Changing an antibody Fv against the glycine cleavage system H protein

The starting design is an antibody Fv that sits against several strands, loops and a helical patch of the bacterial glycine cleavage system H protein. All structures here are computed, and each verdict on binding is a prediction from the modeled interface, not a measurement.

Target: MSEVPQNRNYLSSHEWAMPEDDHIVVGITEFAASELGELVYIELPEIGSEVHFDQQFGEIESVKAVSALNSPINGTVVEINSALVESQEAISETPYDDGWMMKIKPAEDSGMDNLLSPQDYESQLSE

Starting design: VH: QVQLVQSGAEVKKPGASVKVSCKAFGYTFTKYPIHWVRQAPGQGLEWVGWIDPSRGKTNYAQKFQGRVTMTRDTSISTAYMELSRLRSDDTAVYYCARAEMFGTNLGIWGQGTMVTVSS VL: DIQMTQSPSSVSASVGDRVTIACRASESIDNDLNWYQQRPGKAPQLLIYAASSLQSGVPSRFSGSGSGTDFTLTINSLQPEDFATYYCQQVLIVPLTFGGGTKLEIK

Predicted structure:
Amino acid sequence: MSEVPQNRNYLSSHEWAMPEDDHIVVGITEFAASELGELVYIELPEIGSEVHFDQQFGEIESVKAVSALNSPINGTVVEINSALVESQEAISETPYDDGWMMKIKPAEDSGMDNLLSPQDYESQLSE
Amino acid sequence: QVQLVQSGAEVKKPGASVKVSCKAFGYTFTKYPIHWVRQAPGQGLEWVGWIDPSRGKTNYAQKFQGRVTMTRDTSISTAYMELSRLRSDDTAVYYCARAEMFGTNLGIWGQGTMVTVSS
Amino acid sequence: DIQMTQSPSSVSASVGDRVTIACRASESIDNDLNWYQQRPGKAPQLLIYAASSLQSGVPSRFSGSGSGTDFTLTINSLQPEDFATYYCQQVLIVPLTFGGGTKLEIK
């Protein structure tokens, strides 16, 4: 497993949140993608919808499993990676780059301070 | 304490239906899939399918397509498996089990529900 | 569907013995294999995931090995509480099929 990126923060359920200008970019980690295996389906929210800290924003399915996608922050969806609806390969191949899922305009109380540091998330993976 | 508690034993006649419940405790029910696995007396384990409690999406082994229905009630953190048109070879212990997020490792199991189908 | 074949169907051994149990998949499943222990009258318990990773709380005398189509569960220094039936399960693709089981009897 590659090292966990140091420029973002994490939910214990393996979603990441990366600040980018005045937005926050969201995706899932390499660990989560590897646990799912071959992906076949993703459901992303509509632009303009609200997302809430630790609540489901979408769904991802592989040839063997299904999982909820939980939002790492409170805010409003301003962009989605619509290419993922047609092909999920970027999530598996480049989960921290082209595998991004949504961009959020954070609420004033975004919950960003409640996220795990890269070090704390990496410690979670080391059992 | 994370646990799954199932409904009690059932005795049914051929042709009837049975609905087994599986109540979750100690965790956020909608974040983890529930799998159903059965075991006929003296036999091995047989995977029946899974349900995603958040949106109710299901996947059934082809052997049970058309006879099994998995549902859930998120307000009471309970999953259900209903098996219809029962026959004697459906006699088994039915287990629910929780998978890990993003995975299929079944680390938490219910106690099992014996379903007996006899004329 | 991927068929999982376990051998032997049963084995008798003494406390302190080393026991190995085999599981073969009908096609490659990489390392997507779990092992479960089921004591009489109890629900199964996860022992090993990803072919060789030990579940938390499982004694170190249990180990798993293999990849592709051929897998082995090994119990070093068999204990009385290891009397149980052991199942492998492929977790590459639905349906997530189990092997037929191996019953371990203590002599």

Numbering runs sequentially along each chain. VH Phe102, in CDR-H3, lies in a largely hydrophobic patch of the target. In CDR-H2, VH Asp52, Arg55 and Lys57 face the acidic surface formed by target Glu43, Glu59 and Glu61. Both chains gather around target Val63 to Val66, where VL Asp32 pairs with target Lys64. Each candidate is made from the best design so far, called the template, and compared with it.

1. VH K57D replaces a lysine that forms salt bridges with target Glu59 and Glu61. The candidate ranks far lower, and the template stays. No reliable pose emerges, but an acid facing two glutamates probably turns attraction into repulsion.

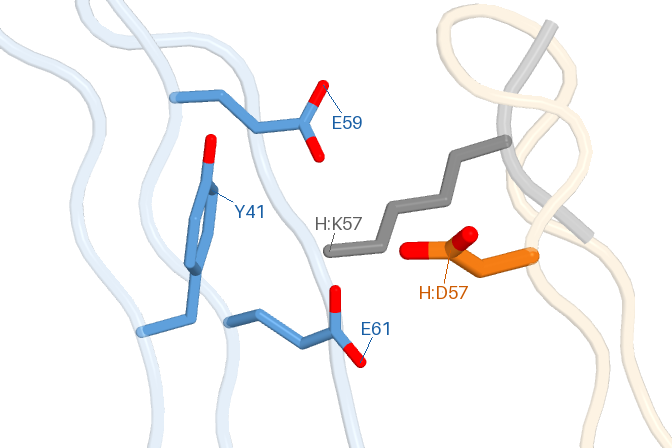
VH K57D near target Tyr41, Glu59 and Glu61, with the old side chain gray, the new one orange and target residues blue. Dashes in these pictures mark polar contacts in a single prediction; only those that persist from model to model count as bonds in the text.

2. VH P33S changes a CDR-H1 proline that rests against target Val66. This candidate is expected to be a much stronger binder and becomes the template. Serine only grazes Val66, but CDR-H2 contacts shift: VH Arg55 gains a salt bridge with target Glu59, and VH Lys57 lies against Glu59 instead of Glu61. VH Ser54 and Arg55 lose their contacts with target Gln56. The benefit may therefore be indirect, through a better fit to the acidic surface.

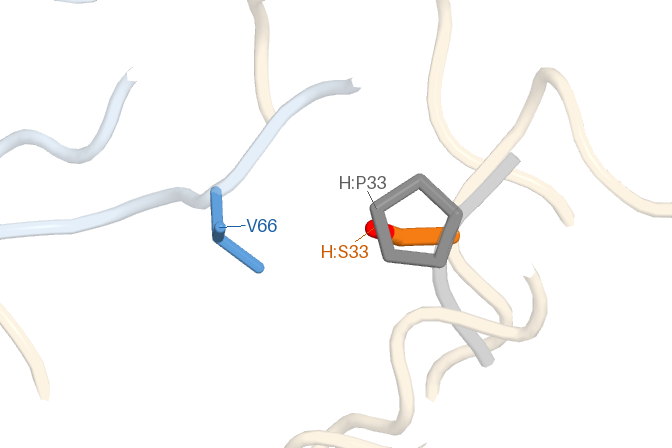
VH P33S beside target Val66.

3. VH K31R and VH F102G come together. Lys31, in CDR-H1, pairs with target Asp54, while Phe102 contacts target His14, Ala32, Leu36, Ile60, Ser67 and Leu69 and shares a backbone hydrogen bond with Leu36. The pair ranks far lower and is dropped. Its placement on the target is uncertain. Arginine keeps the charge, whereas glycine removes a whole side chain and may loosen the loop, making it the likelier cause, though neither substitution is tested alone.

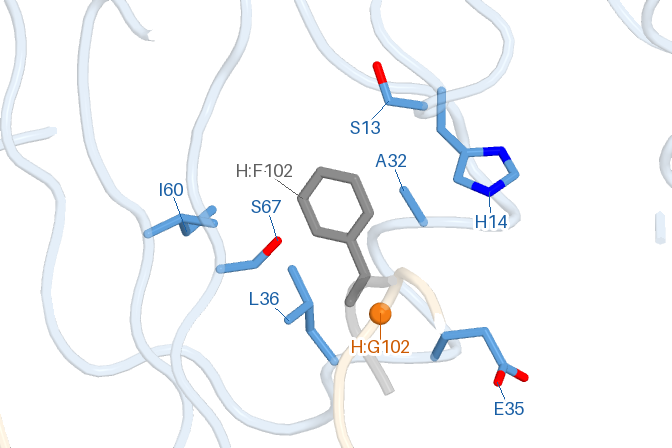
VH F102G with target His14, Ala32, Leu36 and Ile60.

4. VH G103R alters a CDR-H3 glycine that lightly brushes target Glu35 and Ala65. A much weaker binder is expected, so glycine stays. The model finds no dependable pose. Arginine could in principle pair with Glu35, but the loop may lack room for it or need glycine's backbone freedom.

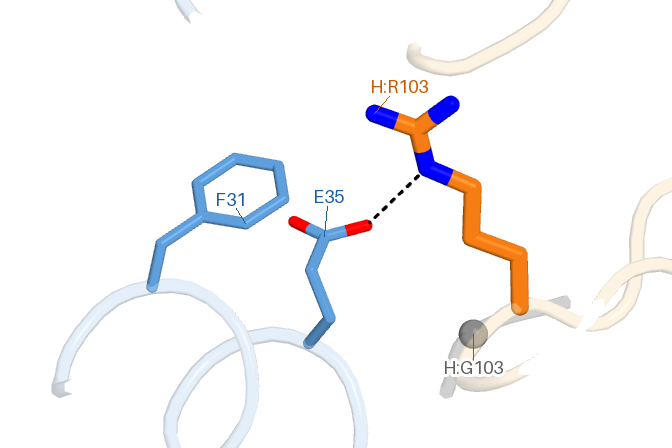
VH G103R near target Phe31 and Glu35.

5. VH T104F and VL L96I change CDR-H3 and CDR-L3. Thr104 lies against target Lys64, which Leu96 only skims. The candidate ranks far lower and is set aside. There is no trustworthy pose to inspect. The ring may crowd Lys64, although the two effects cannot be separated.

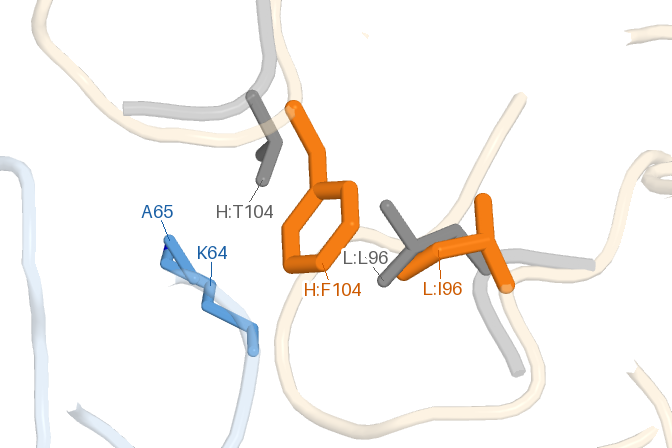
VH T104F and VL L96I laid onto the earlier design's pose, with target Lys64 and Ala65.

6. VH R55F and VH F102R replace the arginine that bridges target Glu43 and Glu59 and the ring that lies among target Leu36, Ile60 and Leu69. The result is expected to be a far weaker binder, leaving the template unchanged. It cannot be placed with confidence. Either substitution could be responsible, since one removes a complementary charge and the other brings a charge to a mostly nonpolar patch.

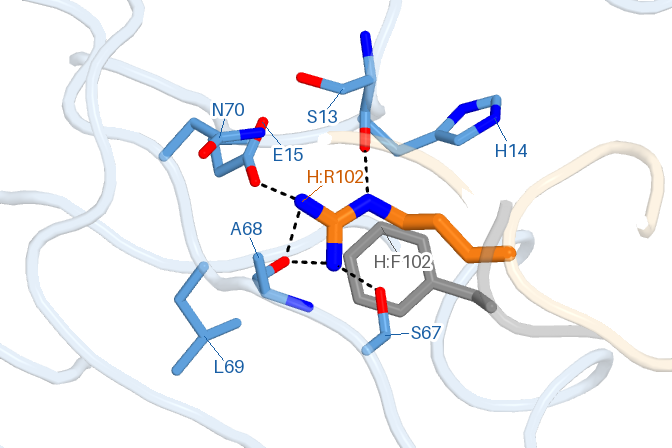
VH F102R with target His14, Glu15, Ser67 and Leu69.

7. VL I93Q replaces a CDR-L3 isoleucine that leans on target Val63. It ranks lower, and isoleucine is retained. Glutamine makes only faint contact with target Val63 and Lys64. VL Val94 also loses its backbone hydrogen bond to Val63, and VH Lys57 lets go of target Glu59. The nonpolar contact probably helps hold this loop in register.

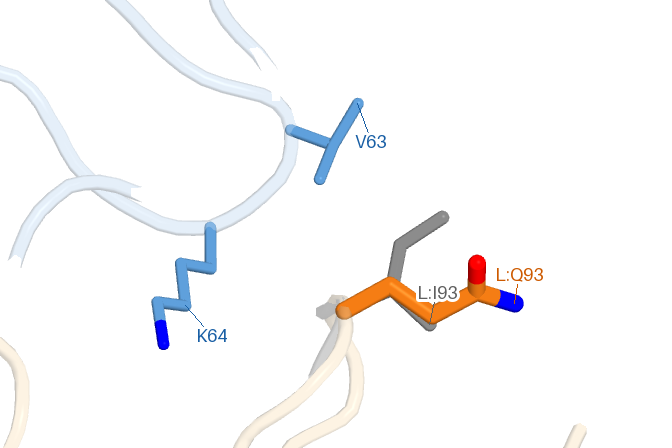
VL I93Q beside target Val63 and Lys64.

8. VH M101I is combined with VL V94T. Met101, in CDR-H3, touches target Ser13, while Val94 lies against target Lys64 and bonds backbone to backbone with target Val63. The candidate ranks higher, and both substitutions enter the template. Ile101 reaches target His14 as well as Ser13. Thr94 keeps valine's contacts and adds a hydrogen bond to the Val63 backbone. A hydroxyl on a similarly branched side chain is a plausible gain, but either substitution may contribute.

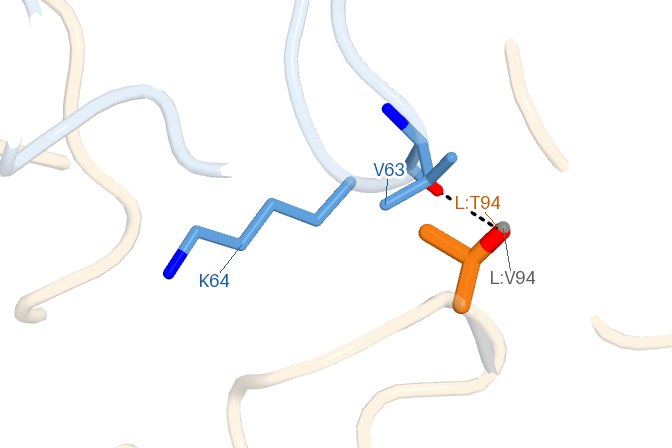
VL V94T beside target Val63 and Lys64.

9. VH I101L and VL D32G alter the contact with target Ser13 and His14 and the CDR-L1 aspartate paired with target Lys64. This combination is expected to be a weaker binder and is not kept. Leucine touches the same residues as isoleucine, while glycine makes no lasting contact, so the missing salt bridge is the likelier explanation.

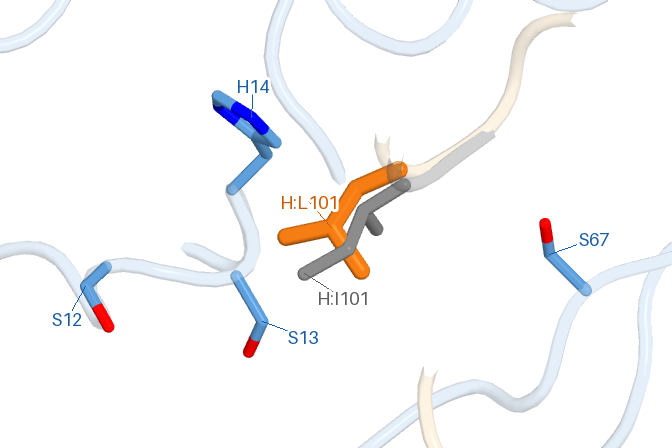
VH I101L with target Ser12, Ser13, His14 and Ser67.

10. VH T104Q changes only the threonine resting on target Lys64. The ranking falls sharply, and the template keeps threonine. Glutamine still meets Lys64, but a hydrogen bond that VH Ser33 makes to the target Val66 backbone in the current template disappears. These contacts do not explain so large a drop, though the longer side chain may fit poorly.

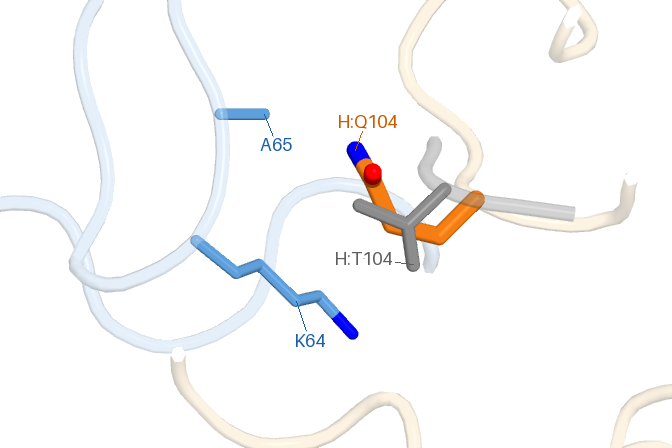
VH T104Q near target Lys64 and Ala65.

11. VH D52Q replaces an aspartate that touches target Val66 and sits close to the like charge of target Glu59. A stronger binder is expected, and this becomes the template. Glutamine preserves the Val66 contact without the negative charge, which probably relieves repulsion. The VH Ser33 hydrogen bond is lost here too, suggesting that it is dispensable.

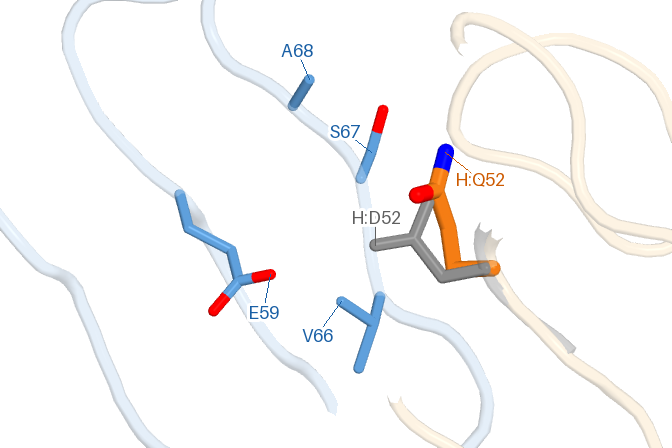
VH D52Q with target Glu59, Val66, Ser67 and Ala68.

12. VH F102V shrinks the residue spanning the target's hydrophobic patch. The candidate ranks about the same, and the template keeps phenylalanine. Valine contacts target His14, Ala32, Glu35 and Leu36, giving up Ile60, Ser67, Leu69 and the backbone bond to Leu36. VH Ser54 and Arg55 regain target Gln56, while VH Lys57 leaves target Glu59 and settles against Glu61. A smaller nonpolar residue apparently suffices, perhaps helped by these shifts.

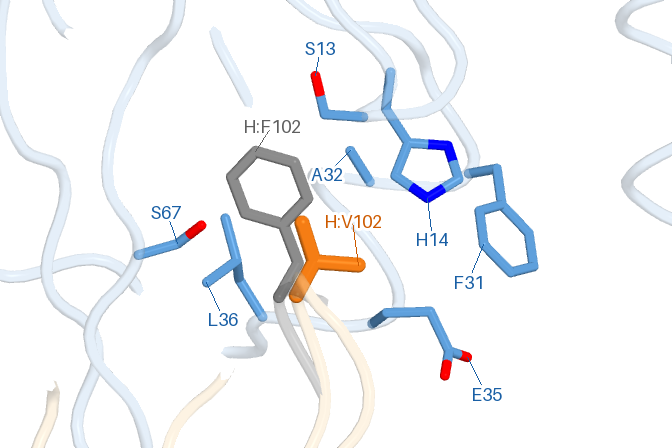
VH F102V with target His14, Ala32, Glu35 and Leu36.

13. VL T94S removes a methyl group from the threonine that bonds twice to the target Val63 backbone and lies against target Lys64. It ranks lower and is discarded. Serine keeps a hydroxyl yet scarcely reaches either residue. The branched shape shared by valine and threonine probably helps seat this position.

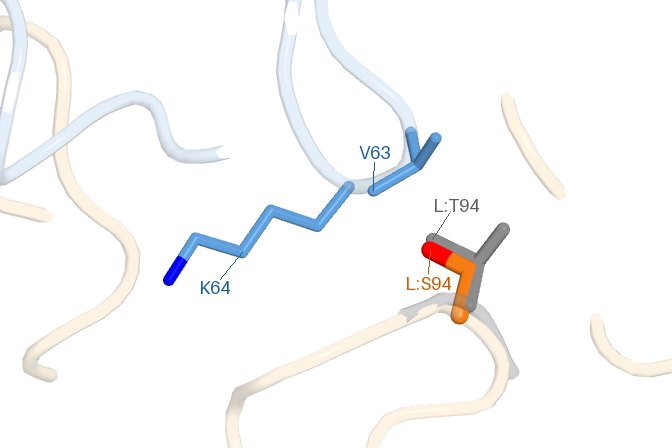
VL T94S beside target Val63 and Lys64.

14. VH T104Y puts tyrosine in place of the threonine against target Lys64. The candidate is expected to be a much weaker binder, so the template stands. No convincing pose is found. Taken with the phenylalanine and glutamine candidates, this suggests little room for a larger side chain.

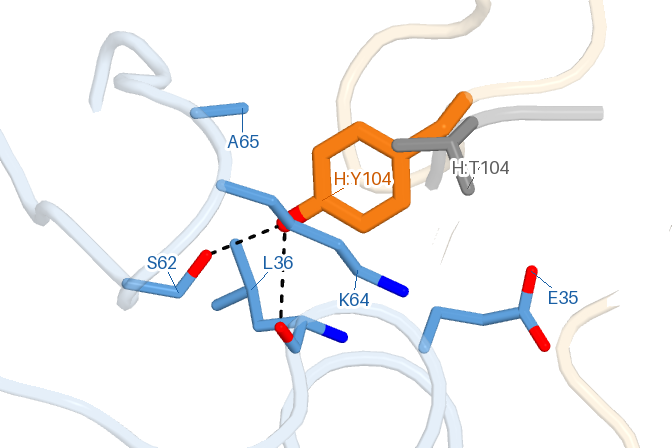
VH T104Y with target Glu35, Leu36, Ser62, Lys64 and Ala65.

The best design is candidate 11, carrying VH P33S, D52Q and M101I with VL V94T. It ranks far higher than the start, and its interface is predicted with confidence.

Final design: VH: QVQLVQSGAEVKKPGASVKVSCKAFGYTFTKYSIHWVRQAPGQGLEWVGWIQPSRGKTNYAQKFQGRVTMTRDTSISTAYMELSRLRSDDTAVYYCARAEIFGTNLGIWGQGTMVTVSS VL: DIQMTQSPSSVSASVGDRVTIACRASESIDNDLNWYQQRPGKAPQLLIYAASSLQSGVPSRFSGSGSGTDFTLTINSLQPEDFATYYCQQVLITPLTFGGGTKLEIK

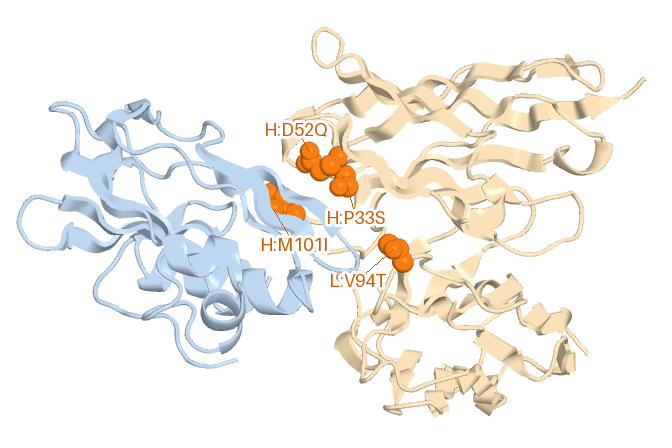
The whole final complex, with the target pale blue, the binder pale orange and side chains that differ from the start as orange spheres.

The predictions favor a binder that complements the target's acidic surface, with positive side chains at VH 55 and 57 and neutral glutamine at VH 52. Serine is preferred to proline at VH 33, probably for indirect reasons. Around target Val63 and Lys64, they favor nonpolar isoleucine at VL 93, compact threonine at VL 94 and VH 104, and probably an acid at VL 32. VH Trp50 and VL Val91 also hydrogen bond to Lys64 but are never varied. The hydrophobic patch accepts phenylalanine or valine at VH 102. The predictions argue against acids facing target Glu59, arginine at VH 103, larger residues at VH 104, glutamine at VL 93 and serine at VL 94. Glycine and arginine at VH 102 also look unfavorable, though that evidence comes only from paired substitutions.